# Fitting a minibinder to Cas2

Our starting design was a 92-residue minibinder, laid along the strands of its target, the bacterial CRISPR-associated endoribonuclease Cas2. The structures and outcomes here are all model predictions, and experiments might tell a different story.

Target sequence: MYCILVYDISDKRVAKVLKHCRQFLNWIQNSVFEGELTEAKIEEMLIGIKKIIKKEEDSVILFSMQSNKYLKKEILGVEKSQLISNYI

Starting design: GVEFERVSGDLSPEHIAQLAEEVRQRIRGMSDEERRELILAAMDELSEPLAEIAKKSGEPLDVKIILINGEDDIEYVLEVDANGKPHIVPAN

Modelled complex:
């Protein structure tokens, strides 16, 4: 599954969340991680996040999509272009 | 409606990341109902680009959005069939 994870975490907990998420995904910009994970790894990542965050103060949003041959070519192939990365 | 800023061209990980960042910035201080509406609008933004890819590939595509906060997770799936027809359903 291809994943984009974004978060809004209080300063009290953000360092722990970052350290946890770096085990699973790549940091690409402010409060954003991306990468490819199995469903089992996604579940493991989310369980760890839930242990750290405070529901009333913190938010985590996960976008995930099933990767097929055509989706990988259209999305991941385009991401490797340096010219396209300058616009995104 | 809810509007999102986007880069013209094909769908890309950077395009999805920009959409996700706009959702993250706007979700602060929202009720759960407002958060659901925002997530559904974000999925609607993805529906046309995904429909184009599904039609070109001849294969269905799925995108899931999970929001973790509040009392329960908010989870929706955008399903796009091989003809490019979109359908949004609750995941659980």
């Amino acid at each position: 599954m291809y994943c984009i994870l974004v978060y809004d975490i209080s300063d009290k907990r953000v360092a722990k969340v970052l350290k946890h998420c770096r085990q699973f995904l790549n940091w690409i910009q402010n409060s954003v991680f991306e990468g490819e994970l199995t469903e089992a790894k996604i579940e493991e990542m989310l369980i760890g996040i839930k242990k750290i965050i405070k529901k009333e103060e913190d938010s985590v949003i996960l976008f995930s999509m099933q990767s097929n041959k055509y989706l990988k070519k259209e999305i991941l192939g385009v991401e490797k272009s340096q010219l396209i990365s300058n616009y995104i | 409606g809810v509007e999102f800023e986007r880069v013209s061209g094909d769908l890309s990980p950077e395009h999805i990341a920009q959409l996700a960042e706009e959702v993250r910035q706007r979700i602060r201080g929202m009720s759960d109902e407002e958060r659901r509406e925002l997530i559904l609008a974000a999925m609607d933004e993805l529906s046309e680009p995904l429909a184009e890819i599904a039609k070109k590939s001849g294969e269905p595509l799925d995108v899931k959005i999970i929001l973790i906060n509040g009392e329960d997770d908010i989870e929706y799936v955008l399903e796009v069939d091989a003809n490019g027809k979109p359908h949004i359903v609750p995941a659980n």

The binder's first strand paired with the target's backbone at V60, L62 and S64. Its first helix covered a hydrophobic patch formed by target I4, V6, I61, F63 and M65, while binder R28 and D73 made salt bridges to target D8 and K50. Each trial mutated the best design so far, which we'll call the incumbent.

## 1. Positions 66 and 67

We began on the binder's strand, with I to T at position 66 and L to A at position 67. The old side chains rested against target L62 and I61, respectively.

For this variant, we expected stronger binding than the starting design's, and it became the incumbent. Binder T66 kept the backbone hydrogen bond to target L62, while A67 only grazed the target. Binder I27 now reached target I61, so trimming the strand may have let its neighbors settle closer.

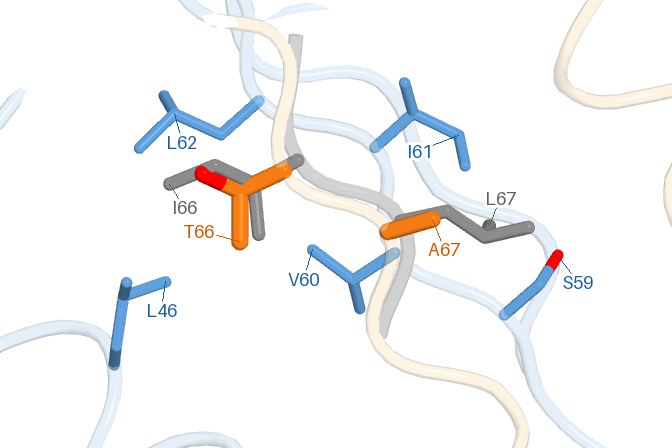
I to T at position 66 and L to A at position 67, with old side chains gray, new ones orange, and target residues, including I61 and L62, blue. Only one of the repeated predictions is pictured each time, with dashes for its possible hydrogen bonds; a bond that most other predictions lack is treated as absent in the text.

## 2. Positions 65 and 73

Next came I to F at position 65 and D to E at position 73. The isoleucine touched target F63, and the aspartate paired with target K50.

Together they weakened predicted binding. Both partners were retained, but binder L19 and A20 lost target F63. Perhaps the bulkier ring crowded the helix away.

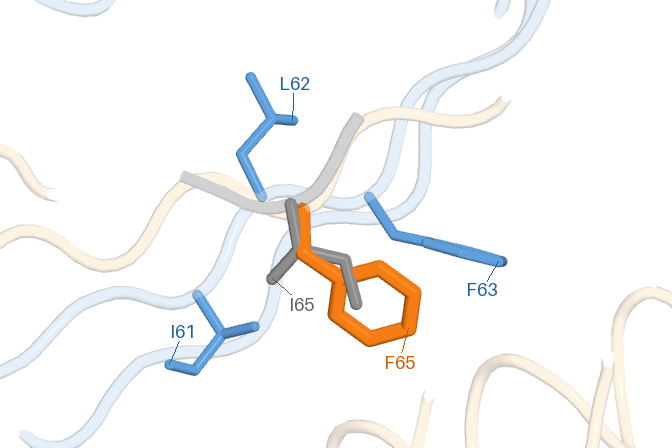
I to F at position 65, beside target I61, L62 and F63.

## 3. Positions 17 and 24

In the first helix, we had A to R at position 17 and R to L at position 24. The alanine had no lasting target contact; the arginine lay across target V6, Y7 and D8, forming a salt bridge with D8.

Against the incumbent, predicted binding was judged better, and both mutations stayed. Binder R17 reached target I4 and V32 and paired with E34. Binder L24 gave up the salt bridge but added target S59 and I61. Either mutation could have helped by covering more hydrophobic surface.

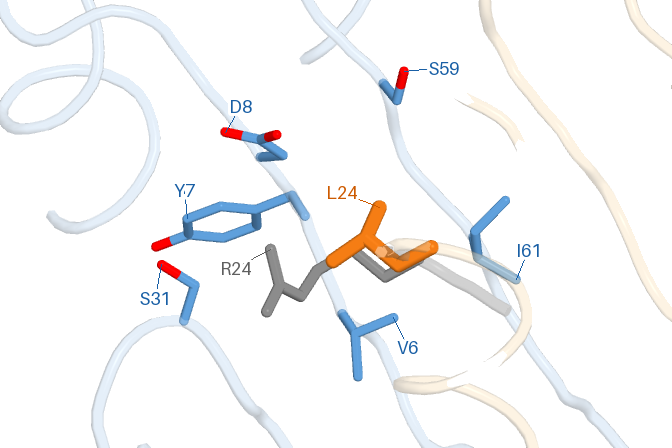
R to L at position 24, among target V6, Y7, D8, S59 and I61.

## 4. Positions 64 and 66

Back on the strand, we tried K to R at position 64 and T to I at position 66. These residues made backbone hydrogen bonds with target S64 and L62.

The variant showed essentially unchanged binding in the model and was set aside. Both bonds survived, and the isoleucine's renewed contact with target L62 brought no evident benefit. Backbone pairing probably mattered more here than the side chains.

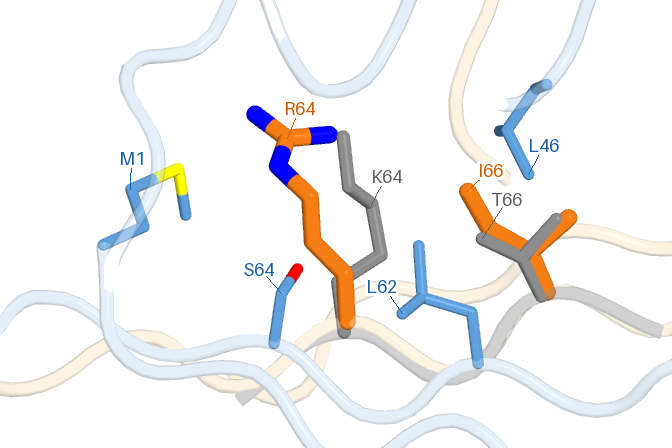
K to R at position 64 and T to I at position 66, near target L62 and S64.

## 5. Position 17

Now consider R to I at position 17. The arginine touched target I4 and V32 and made a salt bridge with E34.

The predicted interaction gained strength, giving us a new incumbent. The isoleucine touched only target V32, but the preceding loop found new contacts: binder D10 met target K72, and binder L11 met target L71 and hydrogen-bonded to K72's backbone. A compact hydrophobic residue may have seated this end of the helix better.

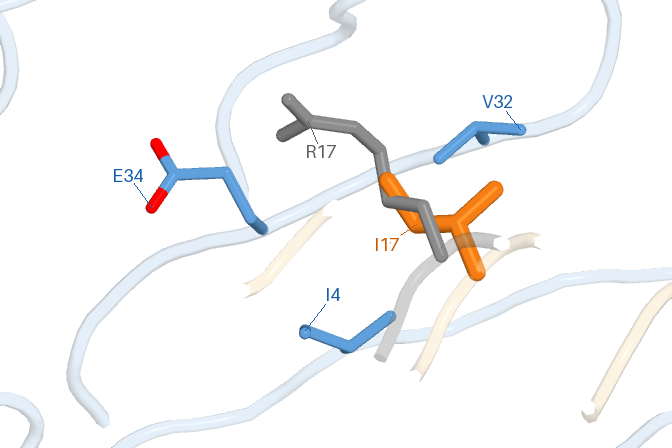
R to I at position 17, with target I4, V32 and E34.

## 6. Positions 61 and 69

This trial combined L to E at position 61 with N to W at position 69. The leucine leaned on target Y70, and the asparagine hydrogen-bonded to target S59.

We expected weaker binding from this pair than from the incumbent. The glutamate found target M65 and the backbone of Q66, while the tryptophan covered target S59 and I61 without the hydrogen bond. Binder V63 also lost target M65. The new contacts apparently did not repay the losses.

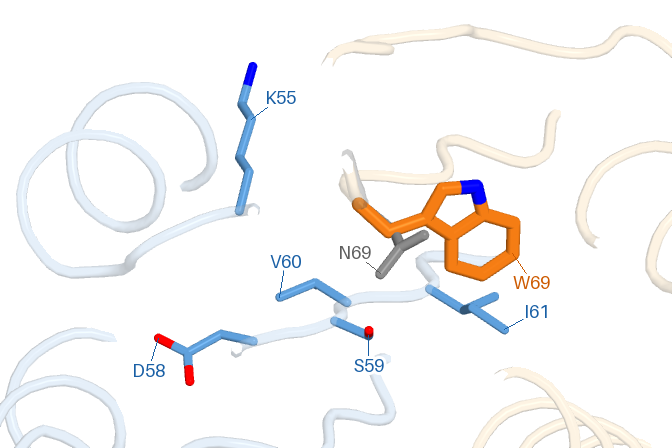
N to W at position 69, near target K55, S59 and I61.

## 7. Position 24

Here the mutation was L to M at position 24. The leucine sat among target V6, Y7, D8, S59 and I61.

Methionine weakened predicted binding. It kept all those neighbors and added target V60, yet the binder's D10 and L11 lost their hold on target K72 and L71. The longer chain may have nudged the helix, although the local contacts alone don't explain the result.

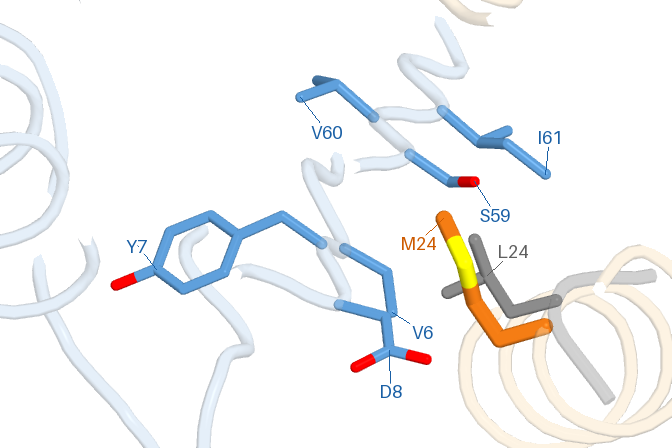
L to M at position 24, among target V6, D8, V60 and I61.

## 8. Position 11

In the loop before the helix, we tried L to M at position 11. The leucine touched target L71 and shared a backbone hydrogen bond with K72.

Predicted binding was judged equivalent, so the incumbent stood. Methionine kept target L71 but lost the hydrogen bond, suggesting that this bond was dispensable on its own.

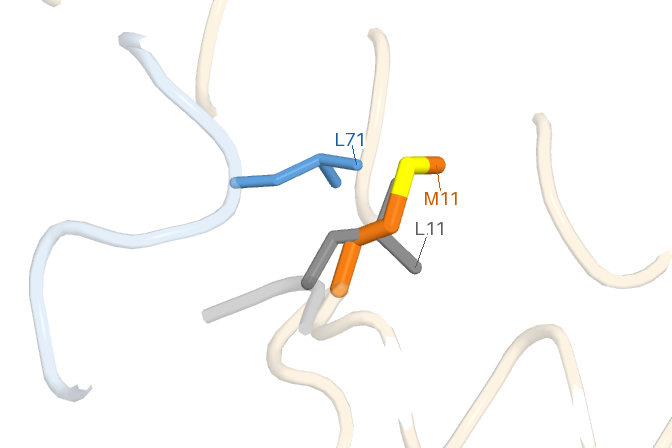
L to M at position 11, against target L71.

## 9. Position 66

Then came T to D at position 66, where the threonine paired with target L62 through its backbone.

This variant showed about the same predicted binding, and threonine stayed. Aspartate made the same backbone bond. With hydrophobic, polar and charged residues all tolerated, this side chain seemed to contribute little.

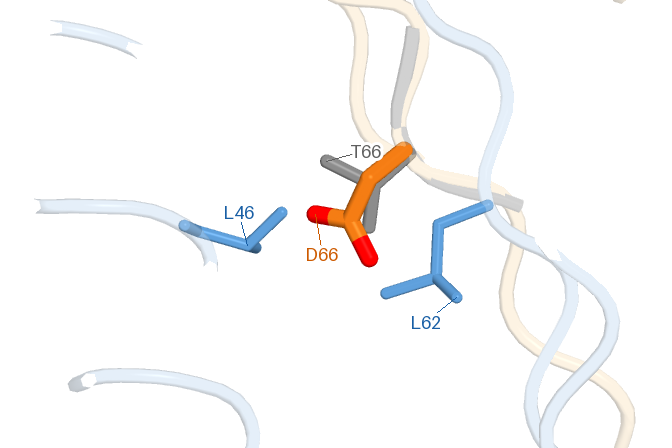
T to D at position 66, near target L46 and L62.

## 10. Positions 24 and 73

We next paired L to Q at position 24 with D to S at position 73. The leucine spanned target V6 to D8, S59 and I61; the aspartate made salt bridges with target K50 and K55.

The modelled interaction kept the strength of the incumbent without displacing it. Glutamine hydrogen-bonded to target S59 and the backbone of V6, and serine to target K50. Binder D32 picked up a salt bridge with target K55. These polar contacts plausibly made up for those surrendered.

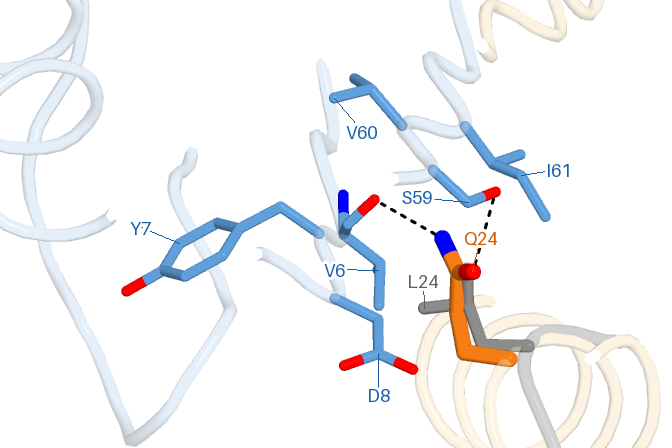
L to Q at position 24, with target V6, D8, S59 and I61.

## 11. Positions 16 and 39

Take I to F at position 16, together with I to V at position 39. The first isoleucine touched target I4, F63 and L71; the second, in the binder's second helix, only brushed target I61.

For this variant, we expected stronger binding, and it took over as incumbent. The phenylalanine kept its predecessor's partners and added target M65, while the valine made no lasting contact. The ring probably filled the hydrophobic patch more fully, though it was never tested alone.

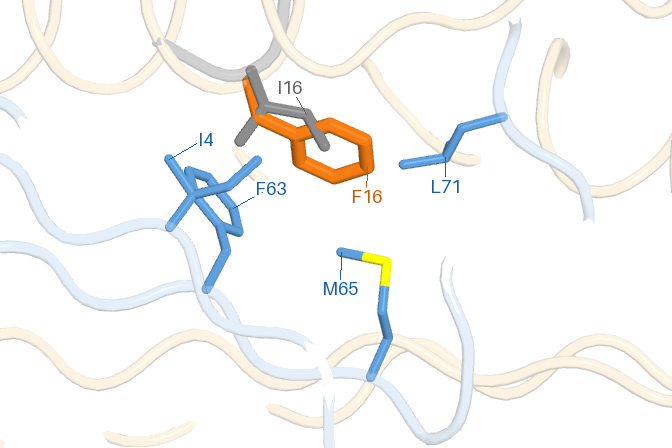
I to F at position 16, among target I4, F63, M65 and L71.

## 12. Position 61

Next was L to I at position 61, where the leucine rested against target Y70.

The swap left predicted binding about unchanged and was not kept. Isoleucine touched the same ring, which apparently accepted either branching pattern.

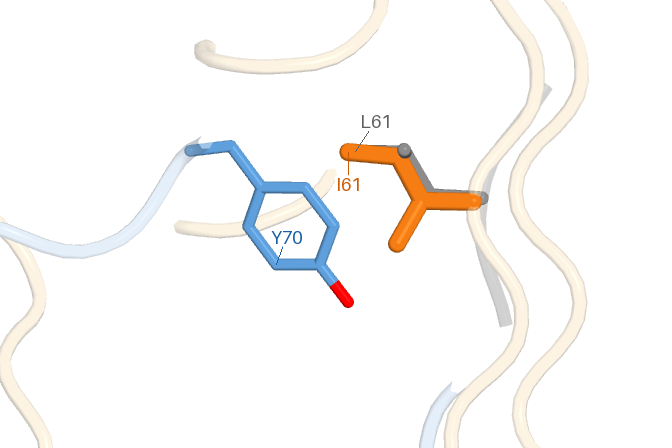
L to I at position 61, beside target Y70.

## 13. Positions 10 and 11

Returning to the loop, we combined D to Q at position 10 with L to M at position 11. The aspartate touched target K72; the leucine met target L71 and K72's backbone.

Predicted binding was judged far worse than the incumbent's. The binder shifted on the target: glutamine lost steady contact, methionine moved to target I75, and binder F16 lost target L71. Methionine had been harmless on an earlier incumbent, so suspicion fell on the combination or on removing the negative charge near target K72.

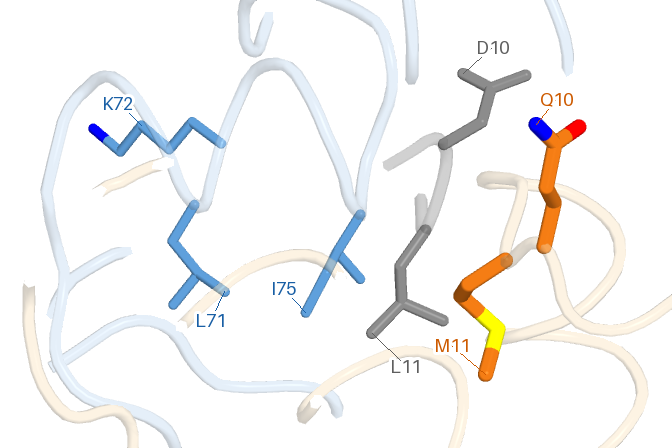
D to Q at position 10 and L to M at position 11, near target L71, K72 and I75.

## 14. Positions 17 and 64

This time we had I to R at position 17 and K to R at position 64. The isoleucine touched target V32, and the lysine paired with target S64's backbone.

The variant showed reduced binding in the model. Both contacts persisted, but binder L11 and F16 came away from target L71, and binder L61 from target Y70. Position 17 was the likelier cause, since isoleucine had already beaten arginine there.

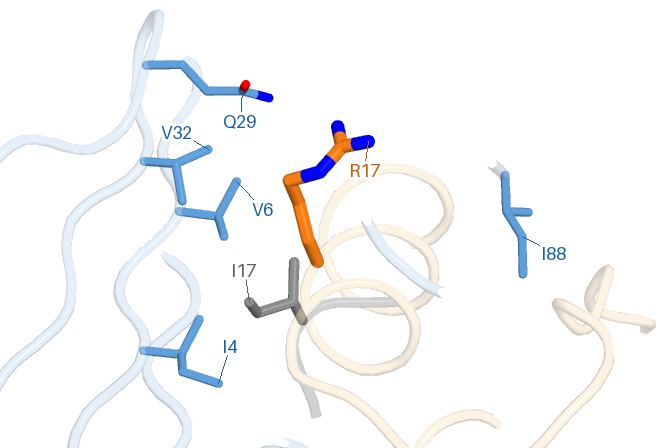
I to R at position 17, near target I4, V6 and V32.

## 15. Positions 18 and 53

One mutation fell in each helix: Q to M at position 18 and I to L at position 53. The glutamine skimmed target Y87, and the isoleucine lay against target Y70.

The predicted interaction held its strength, and the incumbent remained. Methionine had no regular partner, and leucine only grazed target Y70, which binder S57 now touched. Both positions seemed peripheral.

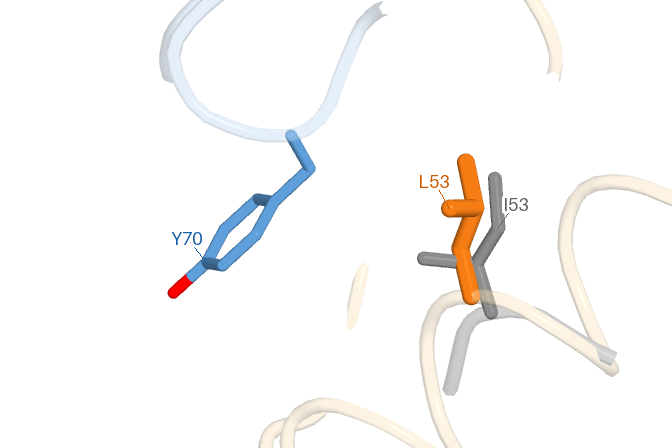
I to L at position 53, beside target Y70.

## 16. Positions 17 and 71

Here I to R at position 17 came with E to D at position 71. The isoleucine touched target V32; the glutamate made a backbone hydrogen bond to target K55 and sat near the like-charged E56.

We expected this variant to bind more weakly than the incumbent. The arginine formed a salt bridge with target E34, and the aspartate with target K55. Yet binder L11 and F16 again lost target L71, suggesting that the charge pairs could not offset poorer hydrophobic packing.

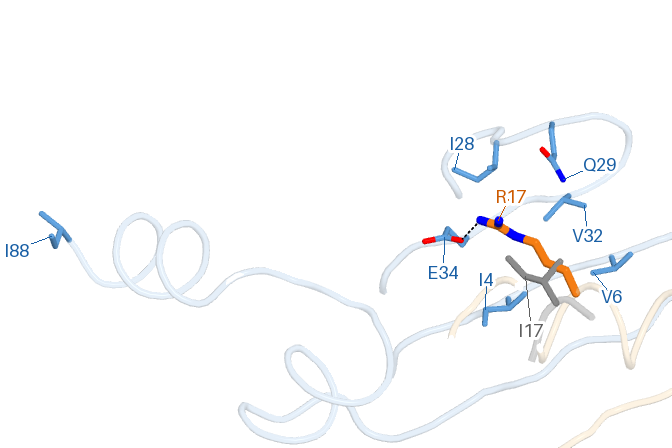
I to R at position 17, with target V32 and E34.

## 17. Positions 16 and 19

In the first helix, we tried F to Y at position 16 and L to E at position 19. The phenylalanine nestled among target I4, F63, M65 and L71, and the leucine also touched F63.

The pair greatly weakened predicted binding, and the binder moved on its target. Tyrosine kept only target I4 and picked up I75; glutamate had no stable contact. Burying a hydroxyl or a charge in this hydrophobic patch was probably costly, though we couldn't apportion the blame.

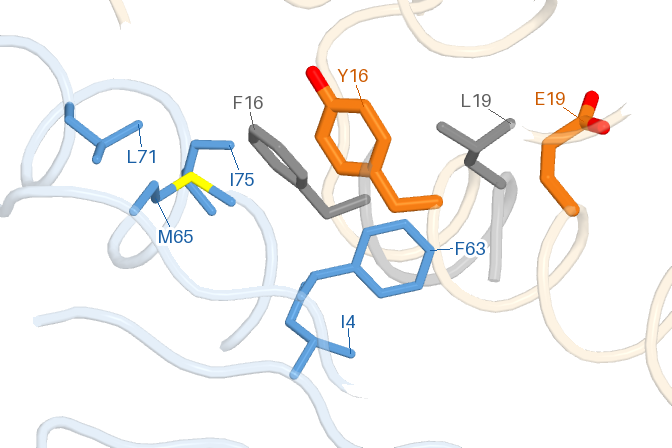
F to Y at position 16 and L to E at position 19, near target I4, F63, M65, L71 and I75.

## What the target wants

The best design was the incumbent from trial 11. It carried F16, I17, L24, V39, T66 and A67, and was predicted to bind far better than the start, with a confidently modelled interface.

Final design: GVEFERVSGDLSPEHFIQLAEEVLQRIRGMSDEERRELVLAAMDELSEPLAEIAKKSGEPLDVKITAINGEDDIEYVLEVDANGKPHIVPAN

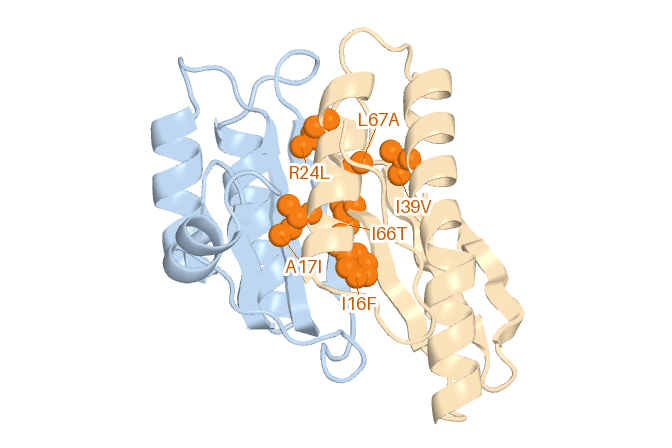
The final complex, with the target pale blue, the binder pale orange, and side chains that differ from the start as orange spheres.

The predictions favor a hydrophobic helix face beside a paired strand. On the binder's helix, that means phenylalanine at position 16 among target I4, F63, M65 and L71, isoleucine at 17 against target V32, and leucine at 19 against target F63. Position 24 suits leucine, although glutamine was tolerated alongside a second mutation. In the preceding loop, they favor keeping aspartate at 10 near target K72 and a hydrophobic residue at 11 against target L71.

The binder's strand should keep its backbone pairing through positions 64, 66 and 68, with latitude in the side chain at 66. The favored design also has isoleucine at 65, a small residue at 67, and a branched hydrophobic residue at 61 against target Y70.

The predictions argue against arginine at 17, methionine at 24 and, from paired mutations only, polar groups at 16 and 19 or bulky rings at 65 and 69. Above all, they discourage buying a salt bridge at the expense of the packing around target L71.